Interviewer: The surface this nanobody covers is a stretch of beta strands and adjoining loops on an IPT/TIG domain-containing protein from Frankiaceae.

The target sequence is: MRGLSRTKALVLTAATGASLAMVPAAAASAGTTNNPLTVAGTVRCVLGTPVSLKITGGGESHGGVVGPGGQFSIFFGNPQLPSTAKAEVRCDVGQTRTYPSTTFNMVRPAVGQTLVVNLNVA

The starting binder is: EVQLLESGGGEVQPGGSLRLSCAASGFTFSFFIMHWYRQAPGKQREWVSTIDILGDTYYAESVKGRFTISRDNAKNTLYLQMSSLRAEDTAVYYCARLDFGVTITLVWGQGTLVTVKP

In silico complex, binder last:
Amino acid sequence: MRGLSRTKALVLTAATGASLAMVPAAAASAGTTNNPLTVAGTVRCVLGTPVSLKITGGGESHGGVVGPGGQFSIFFGNPQLPSTAKAEVRCDVGQTRTYPSTTFNMVRPAVGQTLVVNLNVA
Amino acid sequence: EVQLLESGGGEVQPGGSLRLSCAASGFTFSFFIMHWYRQAPGKQREWVSTIDILGDTYYAESVKGRFTISRDNAKNTLYLQMSSLRAEDTAVYYCARLDFGVTITLVWGQGTLVTVKP
């Protein structure tokens, strides 16, 4: 919800009307704004070195830097899932920059709030 | 040798305030999204708040408007300012980041106890 500084547009949405009777105590995932997702894992460029990436999916778009071993993590405040997500990766090959992309299925993991994805881009 | 050390917990009255700190070492703090989690007696550990590498902040609905997460990258320290504390906020509070080992999991410290007297 505090991602408004990352978006240039106000989100003018009516409260989502999907509130049904609560299922037993683990049902907090249904229709709530408290459903964050971290997408994390490794990214590799077929050619070059991954420097940064941007993941767009679930109605949100966020960037991040790539760390040692291709490690990345991107936090989504309240993504609409499931969604096909697109990862655009900056790959540096010497002085040349490329921005290959790939897609993946962004879904709620069965446990926790971290979806593990390993990306290879060409 | 990632180390996360939470401090600042204690006993407070309802409506009181506390500031929690998490001293981080053994990694480049500014490269990581940082989280606060908490675990009340007999309950599962639950997400409280997140701050990303750009400083954008996110809160569980139960603490929104009462808690403020922040970071000081120069001091490798994560903070949680808690205000308007309630009995249901009684828990052990943990700071956390992802661990990129054989499997990707959360790593956290030993926690700091916050007790809000009824």
């Amino acid at each position: 919800m505090r991602g408004l500084s990352r978006t240039k547009a106000l989100v003018l949405t009516a409260a989502t009307g999907a509130s049904l009777a609560m299922v037993p105590a683990a049902a907090a995932s249904a229709g709530t704004t408290n459903n964050p997702l971290t997408v994390a894992g490794t990214v590799r460029c077929v050619l070059g070195t991954p420097v940064s990436l941007k993941i767009t999916g679930g109605g949100e778009s966020h960037g991040g830097v790539v760390g040692p071993g291709g490690q990345f993590s991107i936090f989504f405040g309240n993504p609409q899932l499931p969604s096909t997500a697109k990862a655009e990766v900056r790959c540096d090959v010497g002085q040349t920059r490329t921005y290959p992309s790939t897609t993946f299925n962004m879904v709620r993991p069965a446990v926790g709030q971290t979806l593990v994805v390993n990306l290879n881009v060409a | 040798e990632v180390q996360l050390l939470e401090s600042g917990g204690g006993e407070v009255q309802p409506g009181g305030s506390l500031r929690l700190s998490c001293a981080a070492s053994g990694f480049t703090f500014s490269f990581f999204i940082m989280h606060w989690y908490r675990q009340a007696p007999g309950k599962q550990r639950e997400w409280v708040s997140t701050i990303d590498i750009l400083g954008d902040t996110y809160y569980a609905e139960s603490v929104k408007g009462r808690f403020t997460i922040s970071r000081d990258n120069a001091k490798n320290t994560l903070y949680l300012q808690m205000s308007s504390l309630r009995a249901e906020d009684t828990a052990v509070y943990y700071c956390a980041r992802l661990d990129f080992g054989v499997t990707i999991t959360l790593v956290w410290g030993q926690g700091t106890l916050v007790t809000v007297k009824p």

How do they meet?

Designer: Every structure and binding effect here comes from computation, not measurement. Numbering runs sequentially along each chain, without an antibody scheme. The binder's His35, Trp47, Thr50 and Tyr58 gather around target Phe75, while its Ile33 rests on target Ser73. From CDR3, Leu98, Phe100 and Ile104 cover a patch including target Ala40, Phe72, Thr114 and Val116.

Interviewer: Up, down, or flat: binding after p.Ile33Thr in the binder?

Designer: Down, by prediction. Ile33 in CDR1 packs against target Ser73, whereas the threonine candidate cannot be placed reliably. A smaller, more polar side chain may fill that space less well.

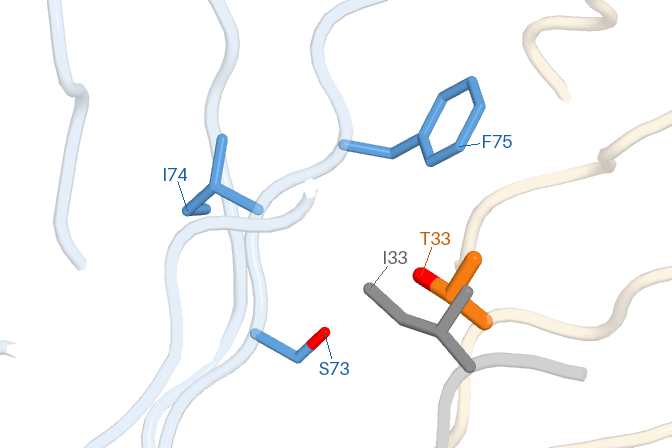
The p.Ile33Thr site, with the old side chain gray, the new one orange, and target Ser73, Ile74 and Phe75 blue. Throughout, dashed lines are the polar contacts of just the one model drawn; the text counts only contacts that most of the models share.

Interviewer: Hypothetically, would p.Phe32Tyr make binding worse or better?

Designer: Neither, as modelled. The binder shifts, but neither ring at this CDR1 position keeps contact with the target, so the added hydroxyl seems to have little to act on. The parent sequence, meaning the best design so far, stays.

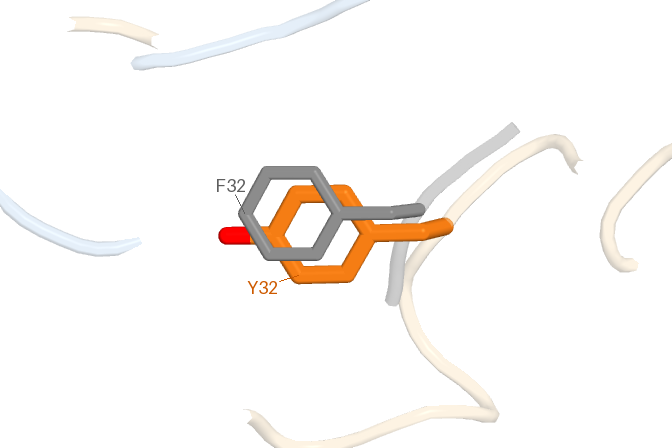
The p.Phe32Tyr site, with no target residue near enough to draw.

Interviewer: How does p.Thr50Phe compare with the parent sequence?

Designer: It probably underperforms. Thr50 in CDR2 lies against target Phe75, and with phenylalanine no dependable arrangement emerges. A large ring may crowd the binder residues already gathered there.

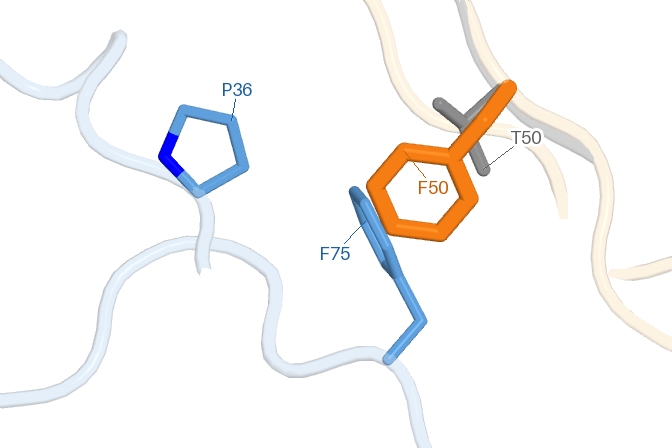
The p.Thr50Phe candidate laid onto the earlier pose, beside target Pro36 and Phe75.

Interviewer: What's the verdict on p.Ile53Thr?

Designer: Favourable: predicted binding improves, and the replacement joins the parent sequence. Ile53 in CDR2 only grazes target Val65; threonine brushes both Gly64 and Val65 as the binder shifts. A small polar group may suit the backbone there, though such light contacts hardly explain the gain.

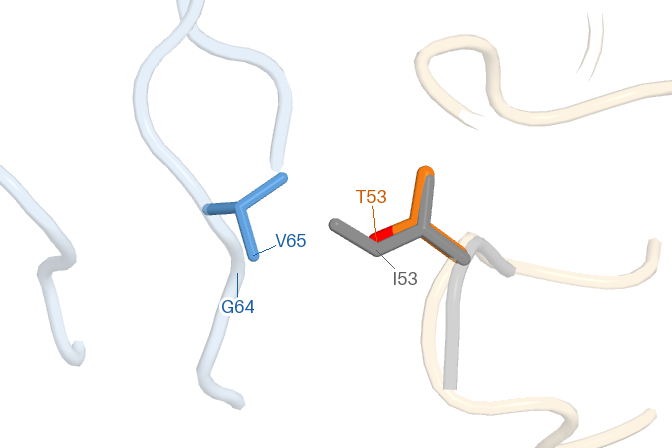
The p.Ile53Thr site, with the old binder laid onto the new pose, near target Gly64 and Val65.

Interviewer: Is binding up, down, or flat after p.Phe31Ser?

Designer: Flat, in the prediction, so it isn't kept. In the parent sequence, Phe31 of CDR1 rests on the target loop at Gly67 and Pro68. Serine only skims those and Val65. The binder also moves, which might offset the lost packing.

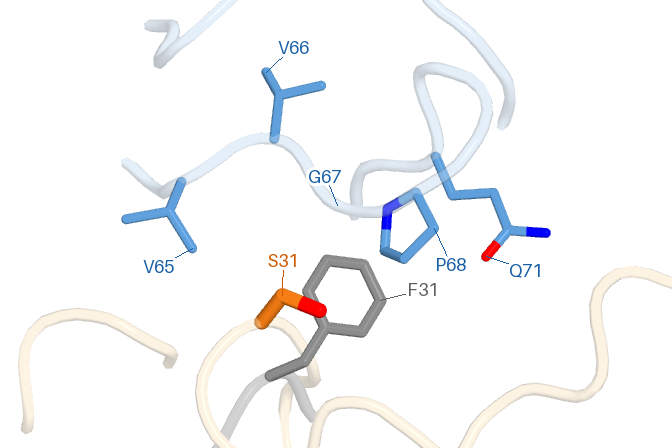
The p.Phe31Ser site with target Val65, Gly67, Pro68 and Gln71.

Interviewer: Would p.Phe100Ser make this a worse binder or a better one?

Designer: Far worse, as computed. Phe100 in CDR3 sits against target Ala40, Gln71 and Phe72, and serine leaves the complex without a convincing arrangement. The ring probably buries a surface that a short polar side chain cannot cover.

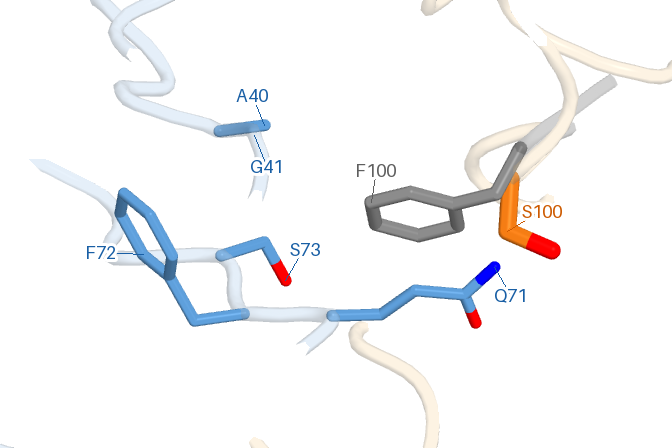
The p.Phe100Ser candidate laid onto the earlier pose, by target Ala40, Gln71 and Phe72.

Interviewer: Evaluate p.Phe31Gly against the parent sequence.

Designer: It probably underperforms. The ring that meets target Gly67 and Pro68 is gone, and the binder's placement becomes uncertain. Since serine is tolerated, losing the ring can't be the whole reason; glycine may also make CDR1 too flexible.

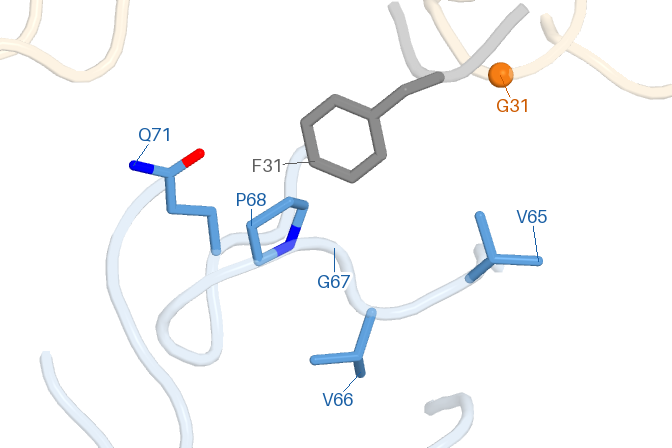
The p.Phe31Gly site facing target Val65, Gly67 and Pro68.

Interviewer: And the verdict on p.Phe100Asn?

Designer: Unfavourable, with much weaker predicted binding. No trustworthy fit replaces the packing on target Ala40, Gln71 and Phe72. Asparagine is larger than serine, but its amide is costly to bury without hydrogen-bond partners and presumably a poor substitute for a ring.

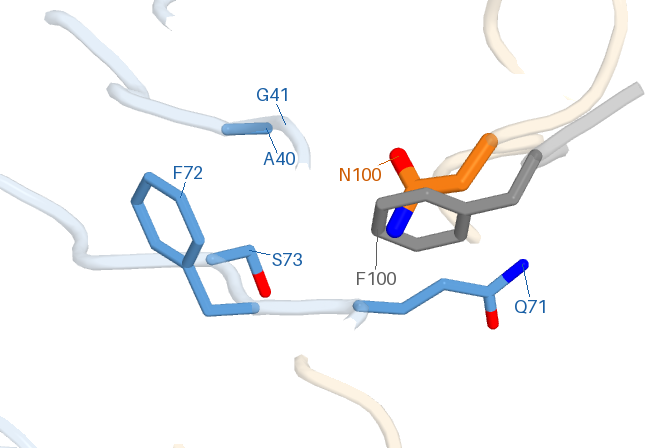
The p.Phe100Asn candidate laid onto the earlier pose, by target Ala40, Gln71 and Phe72.

Interviewer: Up, down, or flat with p.Phe31Tyr?

Designer: Up, by prediction, and it is carried forward alongside Thr53. Tyrosine lies on target Gly67 and Pro68 just as phenylalanine does, with the binder repositioned. Aromatic rings generally sit well on proline, but the unchanged partners don't reveal why the hydroxyl helps.

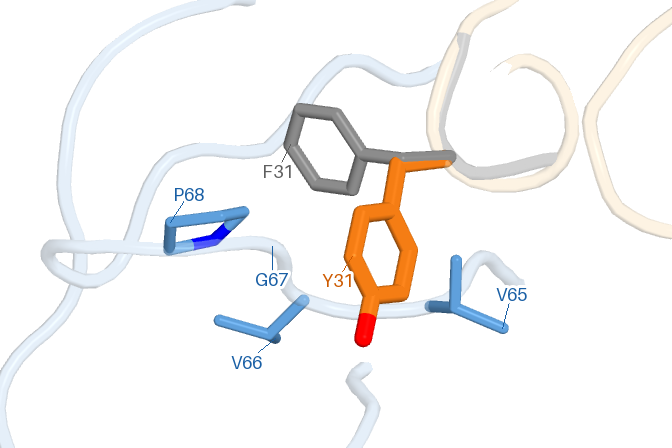
The p.Phe31Tyr site, with the old binder laid onto the new pose, near target Val65 through Pro68.

Interviewer: Hypothetically, is binding worse or better with p.Leu98Val?

Designer: Worse, as modelled. Leu98 in CDR3 lightly touches target Thr38, Ala40, Ser73 and Thr114. Valine settles on Ala40, and the shifted binder gains a hydrogen bond from its Tyr37 to target Gln113. However, binder Thr53 loses a hydrogen bond it now makes to the backbone of target Val65, and binder Leu54 leaves target Gly64. Closer local packing seems to come at CDR2's expense.

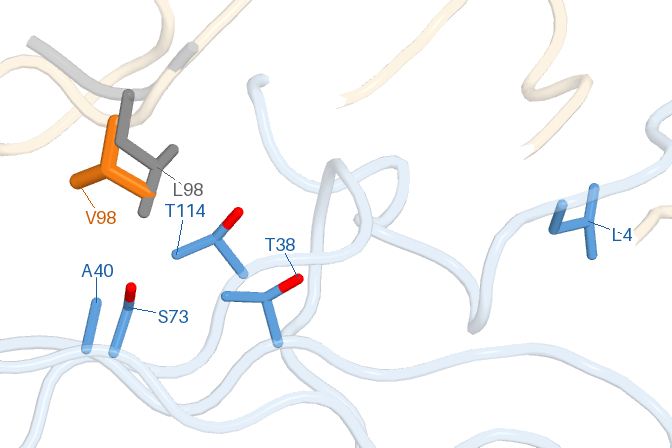
The p.Leu98Val site among target Thr38, Ala40, Ser73 and Thr114.

Interviewer: How does p.His35Leu fare against the parent sequence?

Designer: It probably underperforms by a wide margin. His35 in CDR1 contacts target Phe75, while the leucine candidate finds no reliable placement. Hydrophobicity alone appears insufficient here; histidine's flat ring or its polar atoms may matter.

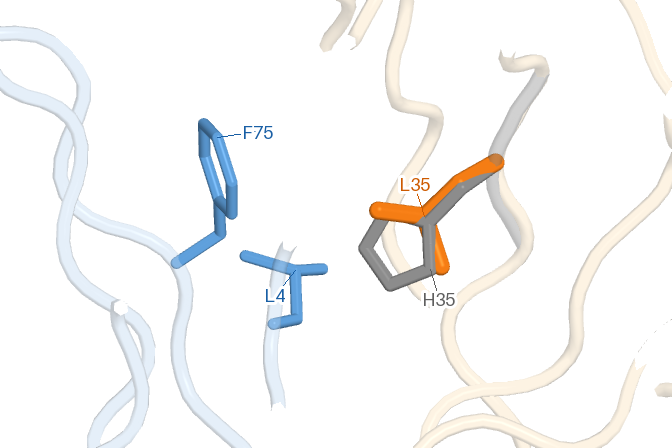
The p.His35Leu candidate laid onto the earlier pose, with target Leu4 and Phe75.

Interviewer: What's the verdict on p.Tyr58His?

Designer: Neutral: predicted binding is about unchanged, and the parent sequence stays. Tyr58 in CDR2 packs against target Ser29, His62, Phe75 and Gly77, and hydrogen-bonds to His62. Histidine, in a shifted pose, keeps only Phe75. That suggests a ring against Phe75 counts for more than the hydrogen bond.

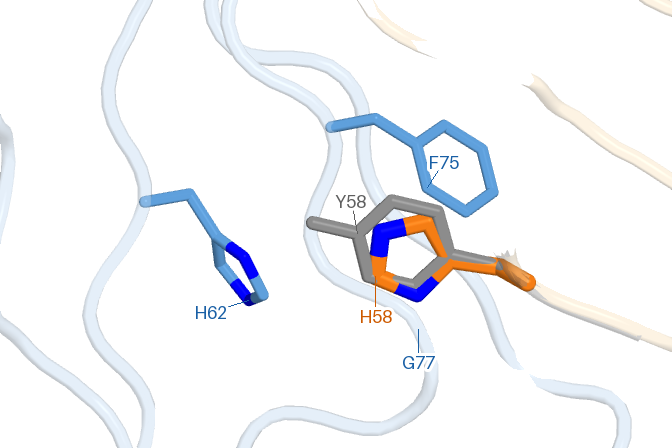
The p.Tyr58His site, with the old binder laid onto the new pose, near target His62, Phe75 and Gly77.

Interviewer: Does p.Phe100Gln send binding up or down, or leave it flat?

Designer: Sharply down, as computed. Firm packing against target Ala40, Gly41, Gln71 and Phe72 fades to glancing contact. The binder moves, bringing its Leu98 and Ile104 onto target Thr114 while Ile104 leaves target Ala40. Glutamine reaches the patch but apparently lacks the broad nonpolar face it needs.

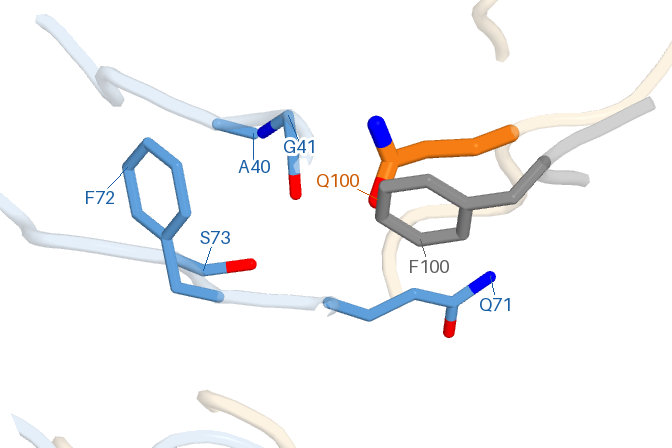
The p.Phe100Gln site with target Ala40, Gly41, Gln71 and Phe72.

Interviewer: Would p.Leu98Phe make binding worse or better?

Designer: Much worse, the prediction says. Leucine's light contacts with target Thr38, Ala40, Ser73 and Thr114 give way to an uncertain complex. Light contact needn't mean spare room, and a rigid ring may not fit.

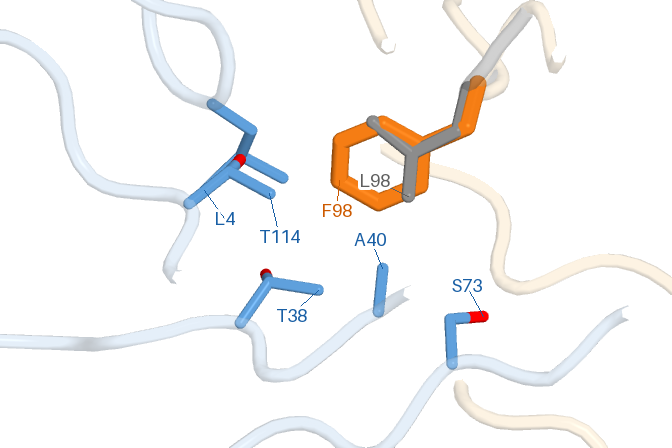
The p.Leu98Phe candidate laid onto the earlier pose, among target Thr38, Ala40, Ser73 and Thr114.

Interviewer: Evaluate p.Thr103Tyr compared with the parent sequence.

Designer: It probably underperforms. Thr103 in CDR3 has no lasting target contact, and tyrosine merely brushes target Lys8 as the pose changes. These contacts don't explain the decline.

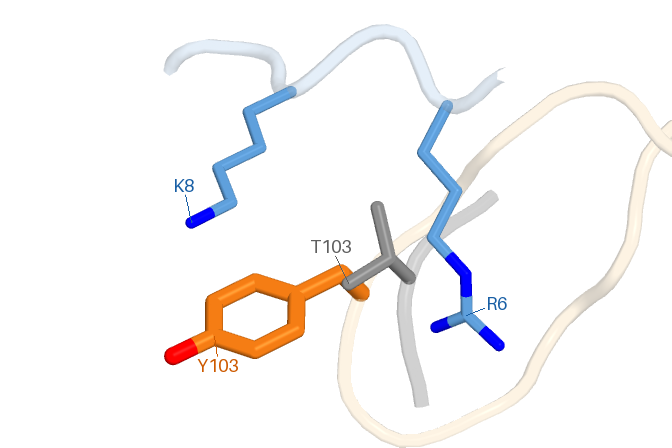
The p.Thr103Tyr site near target Arg6 and Lys8.

Interviewer: And the verdict on p.Thr103Glu?

Designer: Unfavourable, with weaker binding expected. Where threonine has no steady partner, glutamate forms a salt bridge with target Lys8, and the binder shifts. Charge pairs don't always repay the cost of shedding water. Since tyrosine also loses ground, threonine may instead support CDR3's shape.

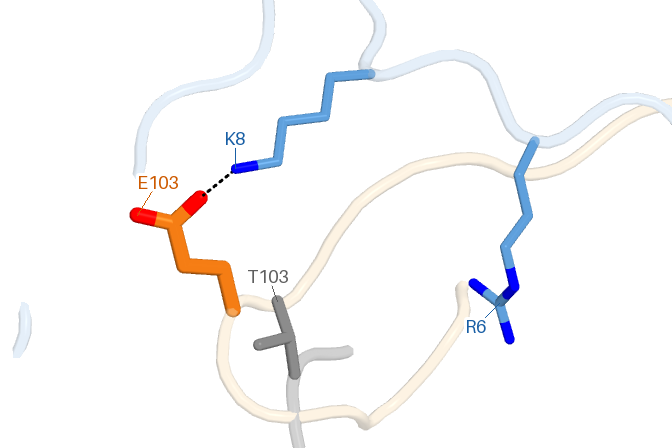
The p.Thr103Glu site near target Arg6 and Lys8.

Interviewer: Up, down, or flat: binding after p.Thr50Tyr?

Designer: Far down, by prediction. Threonine fits against target Phe75, but tyrosine yields no credible placement. Together with the phenylalanine candidate, this suggests too little room for an aromatic side chain.

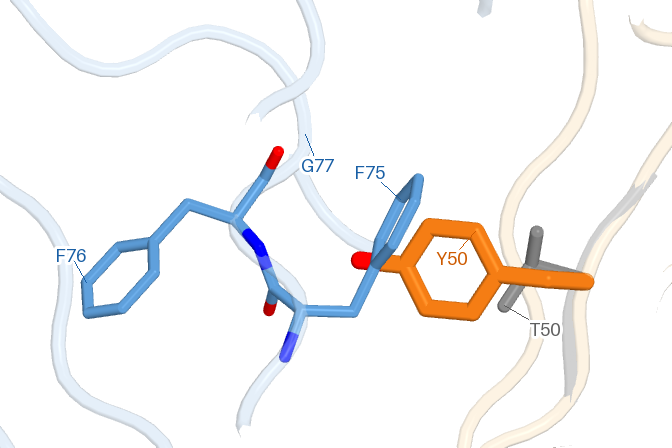
The p.Thr50Tyr candidate laid onto the earlier pose, beside target Phe75, Phe76 and Gly77.

Interviewer: Hypothetically, would p.Leu98Asn leave the binder worse or better?

Designer: Far worse, as modelled. Leucine skims target Thr38, Ala40, Ser73 and Thr114; with asparagine, similar in size but polar, the binder's position is unresolved. Given the valine and phenylalanine results, both leucine's shape and its nonpolar character seem to matter.

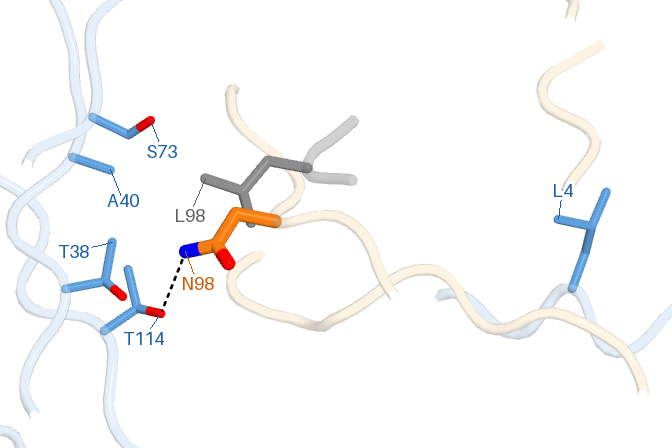
The p.Leu98Asn site among target Thr38, Ala40, Ser73 and Thr114.

Interviewer: How does p.Tyr58Phe compare with the parent sequence?

Designer: It probably outperforms it by a wide margin, and it is kept. The ring still packs against target His62, Phe75 and Gly77 in a shifted pose, without the Ser29 contact or the hydrogen bond to His62. Histidine also drops that bond yet gains nothing, so the benefit may come from a fully nonpolar ring seating better.

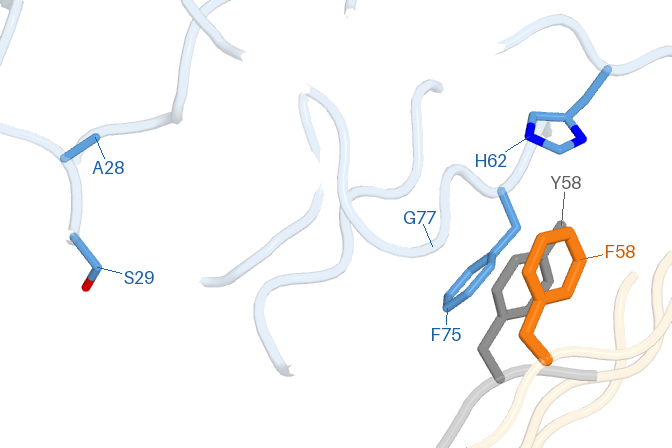
The p.Tyr58Phe site with target Ser29, His62, Phe75 and Gly77.

Interviewer: Which candidate is best overall?

Designer: The one combining p.Phe31Tyr, p.Ile53Thr and p.Tyr58Phe. It is predicted to bind far better than the starting binder, with a confidently modelled interface.

Its sequence is: EVQLLESGGGEVQPGGSLRLSCAASGFTFSYFIMHWYRQAPGKQREWVSTIDTLGDTFYAESVKGRFTISRDNAKNTLYLQMSSLRAEDTAVYYCARLDFGVTITLVWGQGTLVTVKP

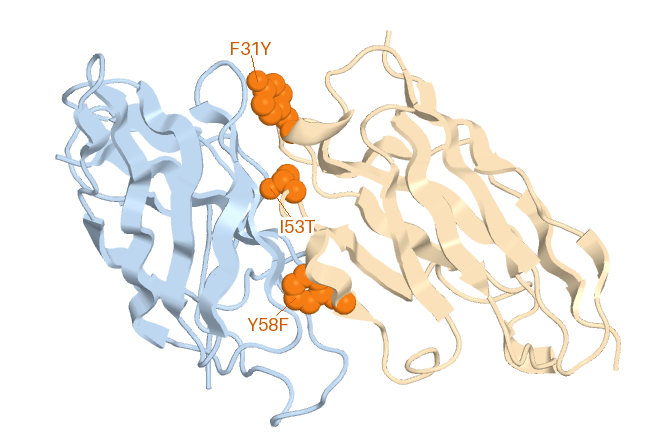
The whole final complex, with the target pale blue, the binder pale orange and the side chains that differ from the start as orange spheres.

Interviewer: So what does this target want from a binder?

Designer: The predictions favor close packing at two patches. Around target Phe75, they favor the binder's Ile33, His35, a compact Thr50 and a nonpolar ring at 58. On target Ala40, Gln71 and Phe72, they favor the binder's Phe100, with leucine nearby at 98. At the edge, they prefer binder Tyr31 over target Gly67 and Pro68, and binder Thr53, which hydrogen-bonds to the backbone of target Val65. The binder's Trp47, Leu54, Glu61 and Ile104 also make contact, but no candidate tests them.

In the binder, the predictions argue against polar replacements at 100, aromatic bulk at 50, leucine at 35, threonine at 33, glycine at 31, and changing the size or polarity of 98. They also favor leaving Thr103 alone, even when a replacement offers a salt bridge.